Nanobody variants against an archaeal UPF0235 protein

The target was the archaeal UPF0235 protein D7H99_01040: MTLDGQAILHVKVHPAAKEEGIIGYNEWSGELKIAVKAIAEGGKANKALIHVISKSFNLPKEAVEITTGLKLKSKKVKLSTTDIQQIKDIIERKLA

The starting nanobody, numbered sequentially along its chain, was: QVQLQESGGGLVQAGGSLRLSCAASGNTFGILLMGWYRQAPGKEREFVASIFLSSFTNYADSVKGRFTISRDNAKNTVYLQMNSLKPEDTAVYYCAVPGDYYDDTGEIYFYWGQGTQVTVSS

The predicted pose of the binder on its target:
């Protein structure tokens, strides 16, 4: 049985930002732009990214997994959730 | 791992209308951006329209006011309503979505449908 409770987000991380959160999207790639306050050093940005995503989508940190990235800033993030529409609704409200 | 199936193409007179559909199936988790592109014979594939989530739309200048992109939030289906069609709209229309991996330069790889032919006669 395949789980329907997963979403894969393509994310571009903006480290060392003054404010954290969902800050935009790339209209050509569909990458979600997420700012973190942490610097891009020693995995600090990755830990901060998980925290921002967990908070933004009301998910436990265990439901947020960075699965791949070809470059430090561009990442795939798996969300374990049964409510994909809620994820989309949250993003739409934050970008509105 | 995403399959795209376009439909709704055909032959139509100038000034007429067509509605294209593209259904995405397979592993469709988190598809936020869906788009339409077209390619006329002897020309490069060009952007037509895109939709991010339910309402963030973008259009090529050549189709603004004539074409409308929309999507069914629940089904990962995108539509292209094409009104006031002109002979220069004749092309194969492709549905596209961002893929689930990146190439060597960090660009997201796109999945493409097989295309549907639109022919506008004068």
């Amino acid at each position: 049985m395949t789980l329907d409770g997963q979403a894969i987000l393509h994310v571009k991380v903006h480290p060392a930002a003054k404010e954290e959160g969902i800050i935009g999207y790339n209209e050509w790639s569909g990458e979600l732009k997420i700012a973190v306050k942490a610097i891009a050093e020693g995995g600090k940005a990755n830990k901060a990214l998980i925290h921002v995503i967990s908070k933004s989508f009301n998910l436990p940190k265990e439901a947020v997994e960075i699965t791949t990235g070809l470059k430090l800033k561009s990442k795939k993030v798996k969300l374990s959730t049964t409510d994909i529409q809620q994820i989309k609704d949250i993003i739409e409200r934050k970008l509105a | 791992q995403v399959q795209l199936q376009e439909s709704g193409g055909g032959l139509v007179q100038a000034g007429g209308s067509l509605r294209l559909s593209c259904a995405a199936s397979g592993n469709t988790f988190g598809i936020l951006l869906m788009g339409w592109y077209r390619q006329a014979p002897g020309k490069e594939r060009e952007f037509v329209a895109s939709i991010f989530l339910s309402s963030f739309t973008n259009y090529a200048d050549s189709v603004k006011g004539r074409f409308t992109i929309s999507r069914d939030n629940a089904k990962n289906t995108v539509y292209l309503q094409m009104n006031s069609l002109k002979p220069e709209d004749t092309a194969v229309y492709y549905c596209a979505v961002p893929g689930d991996y990146y190439d060597d330069t960090g660009e997201i790889y796109f999945y493409w449908g097989q295309g549907t032919q639109v022919t506008v006669s004068s």

Every structure and outcome here came from computer prediction, and none from laboratory measurement.

Candidate 1 changed phenylalanine 52 to histidine and leucine 53 to serine in CDR2, and tyrosine 102 to lysine in CDR3. On the target, Phe52 had touched Tyr25, Gly30 and Leu95, Leu53 had touched Lys88, Ile91 and Glu92, and Tyr102 had hydrogen-bonded to Glu31. Swapped into the starting design, these replacements severely impaired predicted binding. No reliable pose emerged, perhaps because so much hydrophobic surface vanished together.

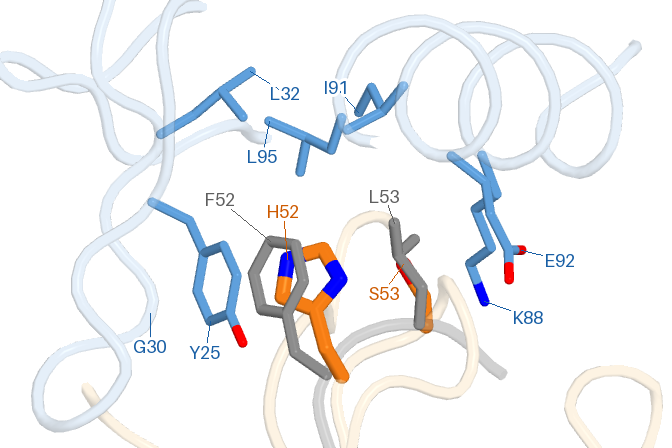
Phenylalanine 52 to histidine and leucine 53 to serine, laid onto the earlier pose near target Tyr25, Ile91 and Leu95, with old side chains gray, new ones orange and target residues blue. Dashes in these pictures mark polar contacts in a single prediction; the text counts only contacts that most of the models share.

Candidate 2 changed CDR3 phenylalanine 110, which only grazed target Trp28 and Ser29, to tyrosine. Benchmarked against the starting design, it ranked higher for predicted binding and became the running best. Tyr110 hydrogen-bonded to the backbone of target Trp28, so the added hydroxyl probably anchored a loose ring.

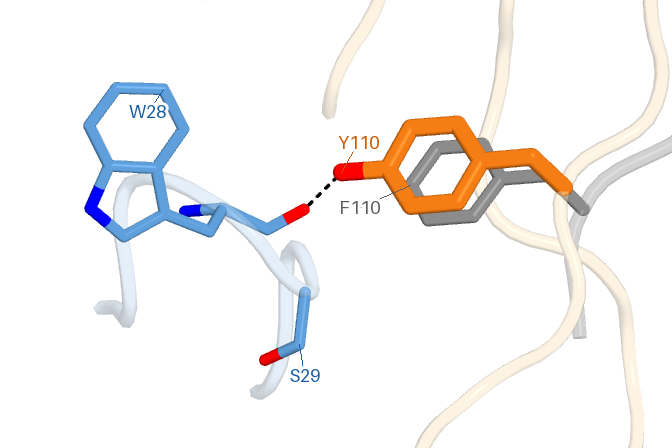
Phenylalanine 110 to tyrosine, beside target Trp28 and Ser29.

Candidate 3 changed tyrosine 102 to aspartate. The tyrosine had touched target Ser74 and hydrogen-bonded to Glu31. The prediction was a probable wash, and the running best stood. Asp102 found no lasting partner, but binder Asp100 gained a salt bridge to target Lys76 and binder Tyr101 met target Ser74 and Lys75, possibly compensating.

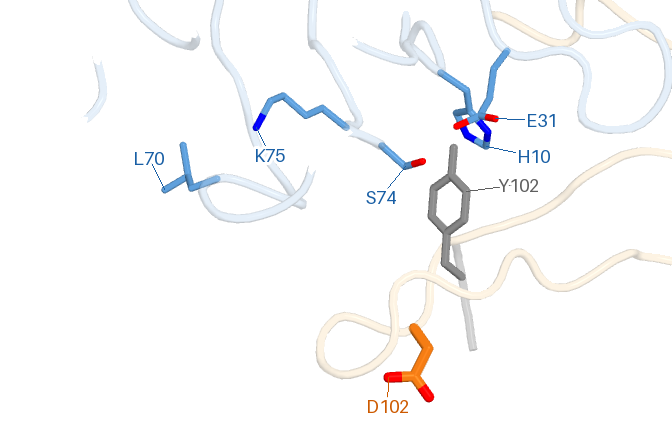
Tyrosine 102 to aspartate, near target Glu31, Ser74 and Lys75.

Candidate 4 changed CDR1 phenylalanine 29 to serine, serine 54 to alanine and tyrosine 110 to lysine. Phe29 had rested against target Ala7, Ile84 and Lys88, while Ser54 and Tyr110 had hydrogen-bonded to target Glu92 and Trp28, respectively. These replacements sharply weakened predicted binding and were dropped. The pose became uncertain, plausibly because both hydrogen-bonding hydroxyls were gone, though no replacement was isolated.

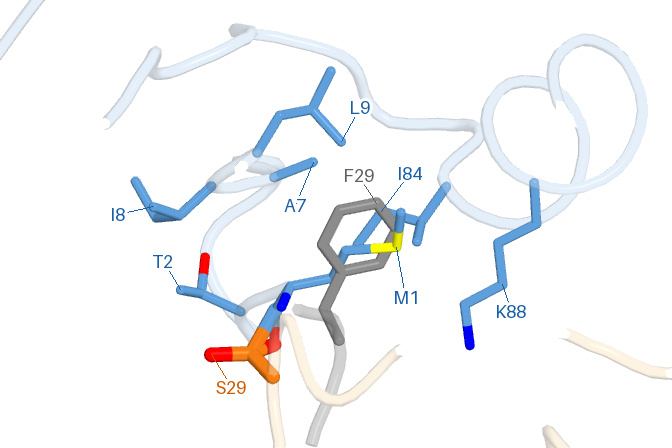
Phenylalanine 29 to serine, near target Ala7, Ile84 and Lys88.

Candidate 5 changed phenylalanine 29 to glycine and CDR3 glutamate 107 to arginine. Phe29 still lay against target Ala7, Ile84 and Lys88, while Glu107 had no regular partner. The pair ranked above the running best for predicted binding and was carried forward. Gly29 only brushed those residues and Arg107 held nothing steadily, although binder Asp100 gained a salt bridge to target Lys76. The contacts did not reveal which replacement helped.

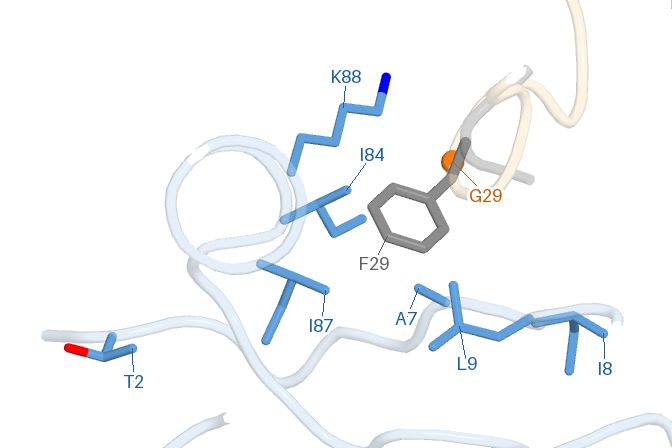
Phenylalanine 29 to glycine, near target Ala7, Ile84 and Lys88.

Candidate 6 changed CDR1 glycine 30, which skimmed target Ile8, to threonine. The computed verdict was probably no difference, so the glycine stayed. Thr30 hydrogen-bonded to the backbone of target Ile8, but that bond alone apparently added little.

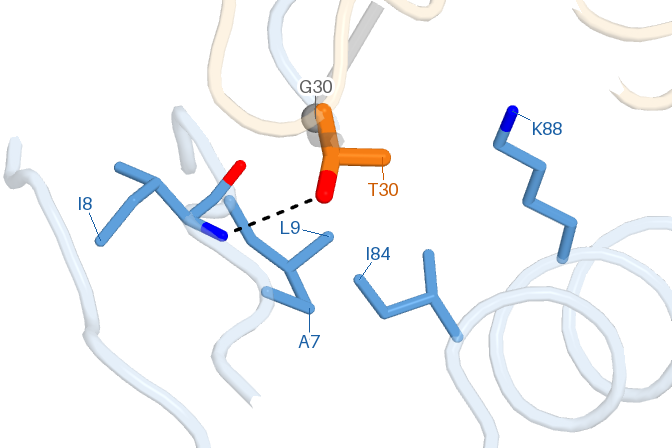
Glycine 30 to threonine, beside target Ala7, Ile8 and Leu9.

Candidate 7 changed leucine 33 to lysine, serine 50 to arginine and serine 55 to threonine. On the target, Leu33 had touched Trp28 and Gly30, Ser50 had grazed Glu27, and Ser55 had hydrogen-bonded to Glu92. Swapped into the running best, the trio badly impaired predicted binding and was discarded. No dependable pose remained. Two long, charged side chains may have crowded the target's Trp28 loop.

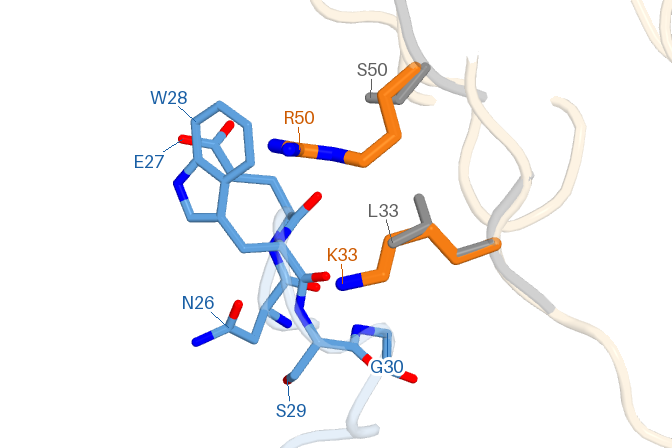
Leucine 33 to lysine and serine 50 to arginine, laid onto the earlier pose near target Glu27, Trp28 and Gly30.

Candidate 8 changed glycine 29 to phenylalanine, glycine 30 to threonine and threonine 105 to serine. The glycines had lightly touched the target around Ala7 and Ile8, and Thr105 had no stable contact. This candidate ranked far higher for predicted binding and became the running best. Phe29 now lay against target Ile8, while Thr30 touched target Leu9 and bonded to the Ile8 backbone through both its backbone and its hydroxyl. Binder Asn27 gained a backbone bond to target Met1, and Ser105 remained unengaged. Since Thr30 alone had been neutral, the combination probably mattered, perhaps by settling CDR1 along the target's strand.

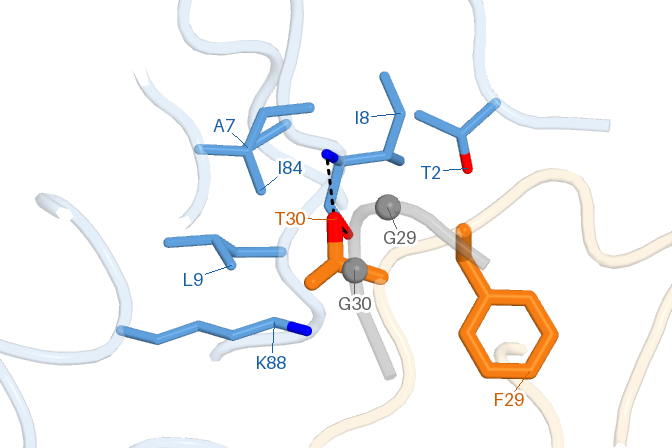
Glycine 29 to phenylalanine and glycine 30 to threonine, beside target Ala7, Ile8 and Leu9.

Candidate 9 changed leucine 53, nestled against target Lys88, Ile91 and Glu92, to glutamate. The prediction was a probable large impairment, and the leucine stayed. The nanobody lost any convincing pose. A carboxylate likely suited neither the hydrophobic Ile91 nor the negative Glu92, despite the nearby lysine.

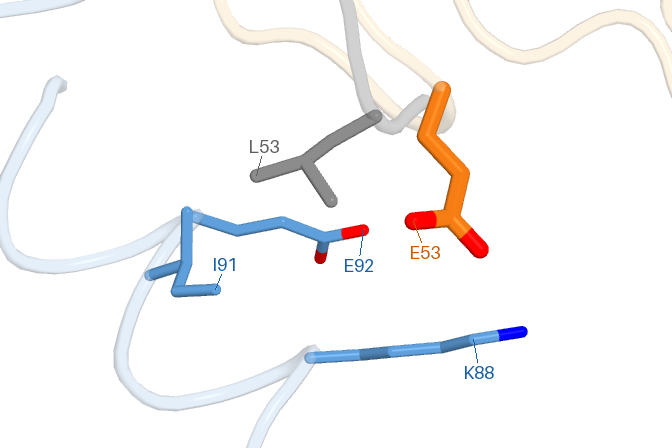
Leucine 53 to glutamate, facing target Lys88, Ile91 and Glu92.

Candidate 10 changed threonine 30 to alanine and leucine 33 to isoleucine. Thr30 had engaged target Ile8 and Leu9, and Leu33 had touched target Glu27, Trp28 and Gly30. The replacements greatly reduced predicted binding and were not kept. Ala30 retained only the backbone-to-backbone bond, Ile33 lost Trp28, and binder Asn27 let go of target Met1. Either the smaller alanine or the differently branched isoleucine could have loosened CDR1.

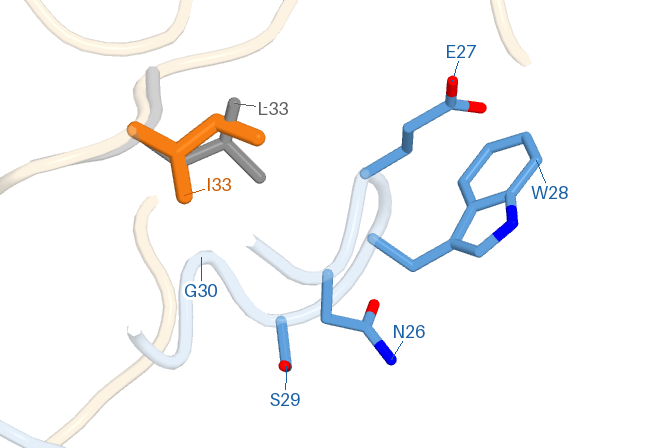
Leucine 33 to isoleucine, beside target Glu27, Trp28 and Gly30.

Candidate 11 changed tyrosine 110, hydrogen-bonded to the backbone of target Trp28, back to phenylalanine. It ranked below the running best for predicted binding, so the tyrosine stayed. Phe110 merely brushed Trp28. This mirrored candidate 2 and again pointed to the hydroxyl.

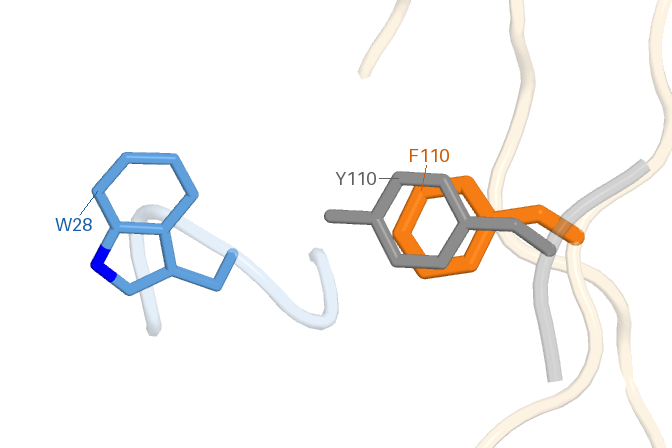
Tyrosine 110 to phenylalanine, beside target Trp28.

Candidate 12 changed CDR3 isoleucine 108, which touched target Ser29, to tryptophan. The predicted result was a probable draw, leaving the running best in place. Trp108 also reached target His10 and Glu31, but binder Tyr102 and Asn27 lost their hydrogen bonds to target Glu31 and Met1. Gains and losses seemed to cancel.

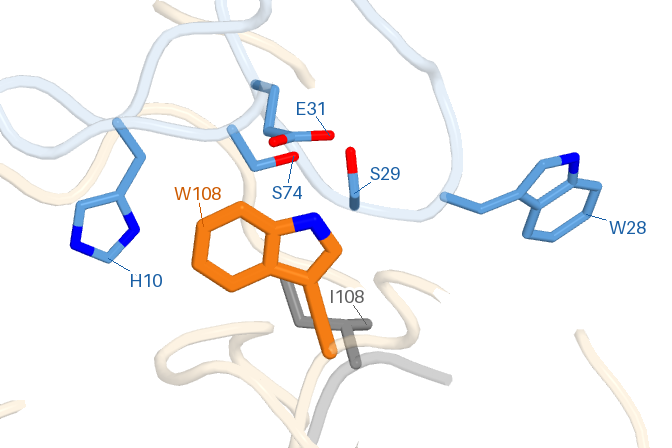
Isoleucine 108 to tryptophan, near target His10, Ser29 and Glu31.

Candidate 13 changed threonine 28 to tyrosine, serine 55 to asparagine and phenylalanine 56 to lysine. On the target, Thr28 had skimmed Met1, Thr2 and Ile8, Ser55 had bonded to Glu92, and Phe56 had covered Tyr25, Glu92, Leu95 and Ala96. Together the replacements strongly impaired predicted binding and were set aside. The pose became unreliable, with a charge on that largely hydrophobic patch one plausible cause.

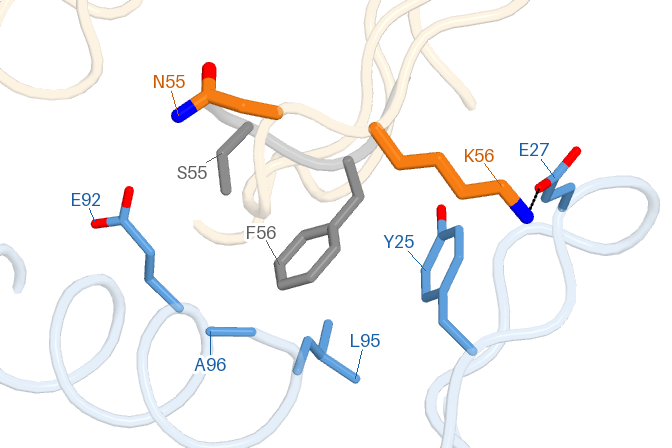
Phenylalanine 56 to lysine and serine 55 to asparagine, near target Tyr25, Glu92 and Leu95.

Candidate 14 changed threonine 28 to leucine and phenylalanine 52 to proline. Thr28 had grazed the target's N-terminus, while Phe52 had pressed against target Tyr25, Ile91 and Leu95. The pair ranked far below the running best for predicted binding and was dropped. No trustworthy pose appeared. Proline may have emptied the hydrophobic contact and distorted CDR2, though Leu28 could also have contributed.

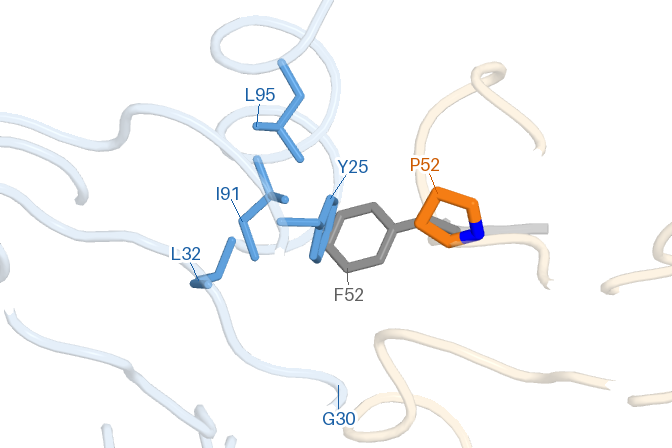
Phenylalanine 52 to proline, near target Tyr25, Ile91 and Leu95.

Candidate 15 changed leucine 33 to phenylalanine and leucine 53 to phenylalanine. Leu33 had met the target's Trp28 loop, and Leu53 the helix around target Ile91. The prediction was a probable severe impairment, so both leucines stayed. The placement was again uncertain. Both sites remained hydrophobic, suggesting that size or shape mattered in at least one.

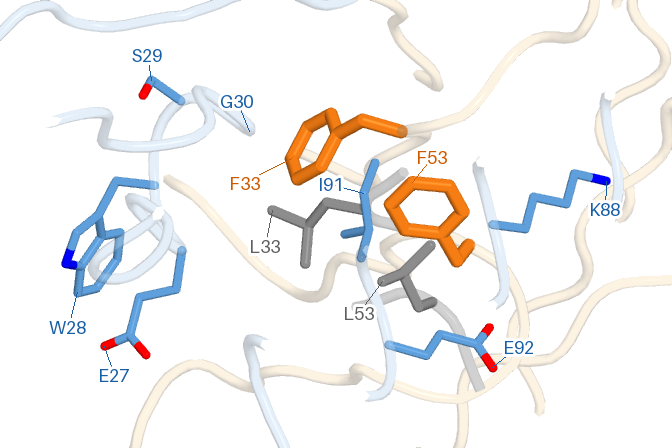
Leucine 33 to phenylalanine and leucine 53 to phenylalanine, near target Trp28, Lys88 and Ile91.

Candidate 16 changed asparagine 27 to phenylalanine and threonine 30 to leucine. Asn27 had bonded to the backbone of target Met1, and Thr30 had engaged target Ile8 and Leu9. Swapped into the running best, they left predicted binding essentially unaltered and were not adopted. Both backbone-to-backbone bonds survived, and Leu30 touched target Lys88. The threonine hydroxyl therefore seemed replaceable, perhaps offset by new packing.

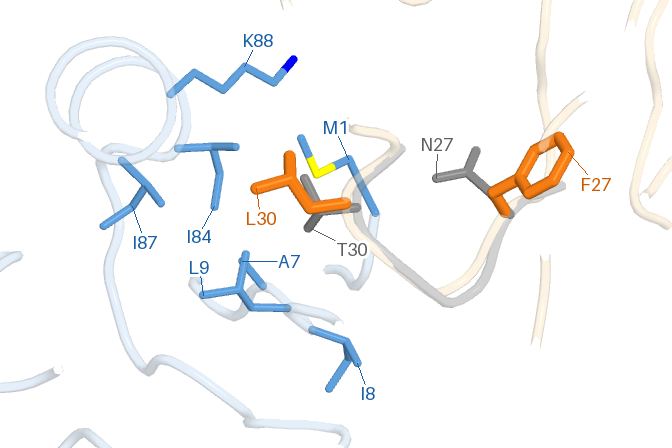
Threonine 30 to leucine and asparagine 27 to phenylalanine, near target Met1, Ile8 and Lys88.

The overall best was candidate 8, predicted to bind far better than the start, with a confidently modelled interface. It carried Thr30, Ser105, Arg107 and Tyr110, with Phe29 restored: QVQLQESGGGLVQAGGSLRLSCAASGNTFTILLMGWYRQAPGKEREFVASIFLSSFTNYADSVKGRFTISRDNAKNTVYLQMNSLKPEDTAVYYCAVPGDYYDDSGRIYYYWGQGTQVTVSS

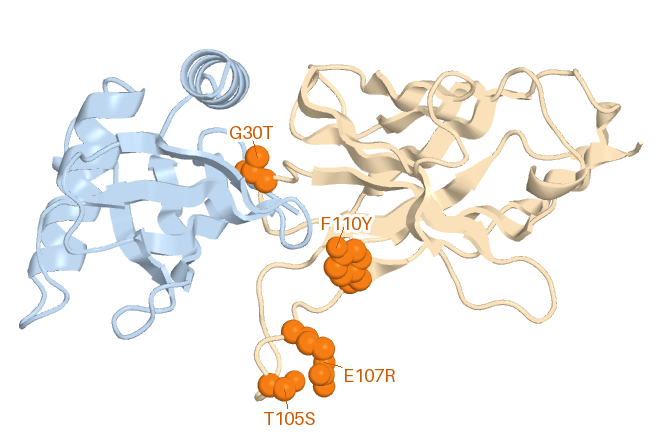
The whole final complex, with the target pale blue, the binder pale orange and side chains differing from the start as orange spheres.

So what did this target want? The predictions favored hydrophobic side chains at binder positions 52, 53 and 56, covering target Tyr25, Ile91 and Leu95, with binder Ser54 and Ser55 hydrogen-bonding to target Glu92. At the target's Trp28 loop they favored binder Leu33 and, most clearly, the hydroxyl of binder Tyr110. Along the target's first strand they favored binder Phe29 together with threonine at position 30, where leucine was also tolerated alongside Phe27. Binder positions 102 and 108 were more forgiving.

The predictions argued against glutamate at binder position 53 and against removing the Tyr110 hydroxyl. They also disfavored polar residues or proline at 52, lysine at 56, and changes of charge or shape at 33, although those replacements were only tried alongside others.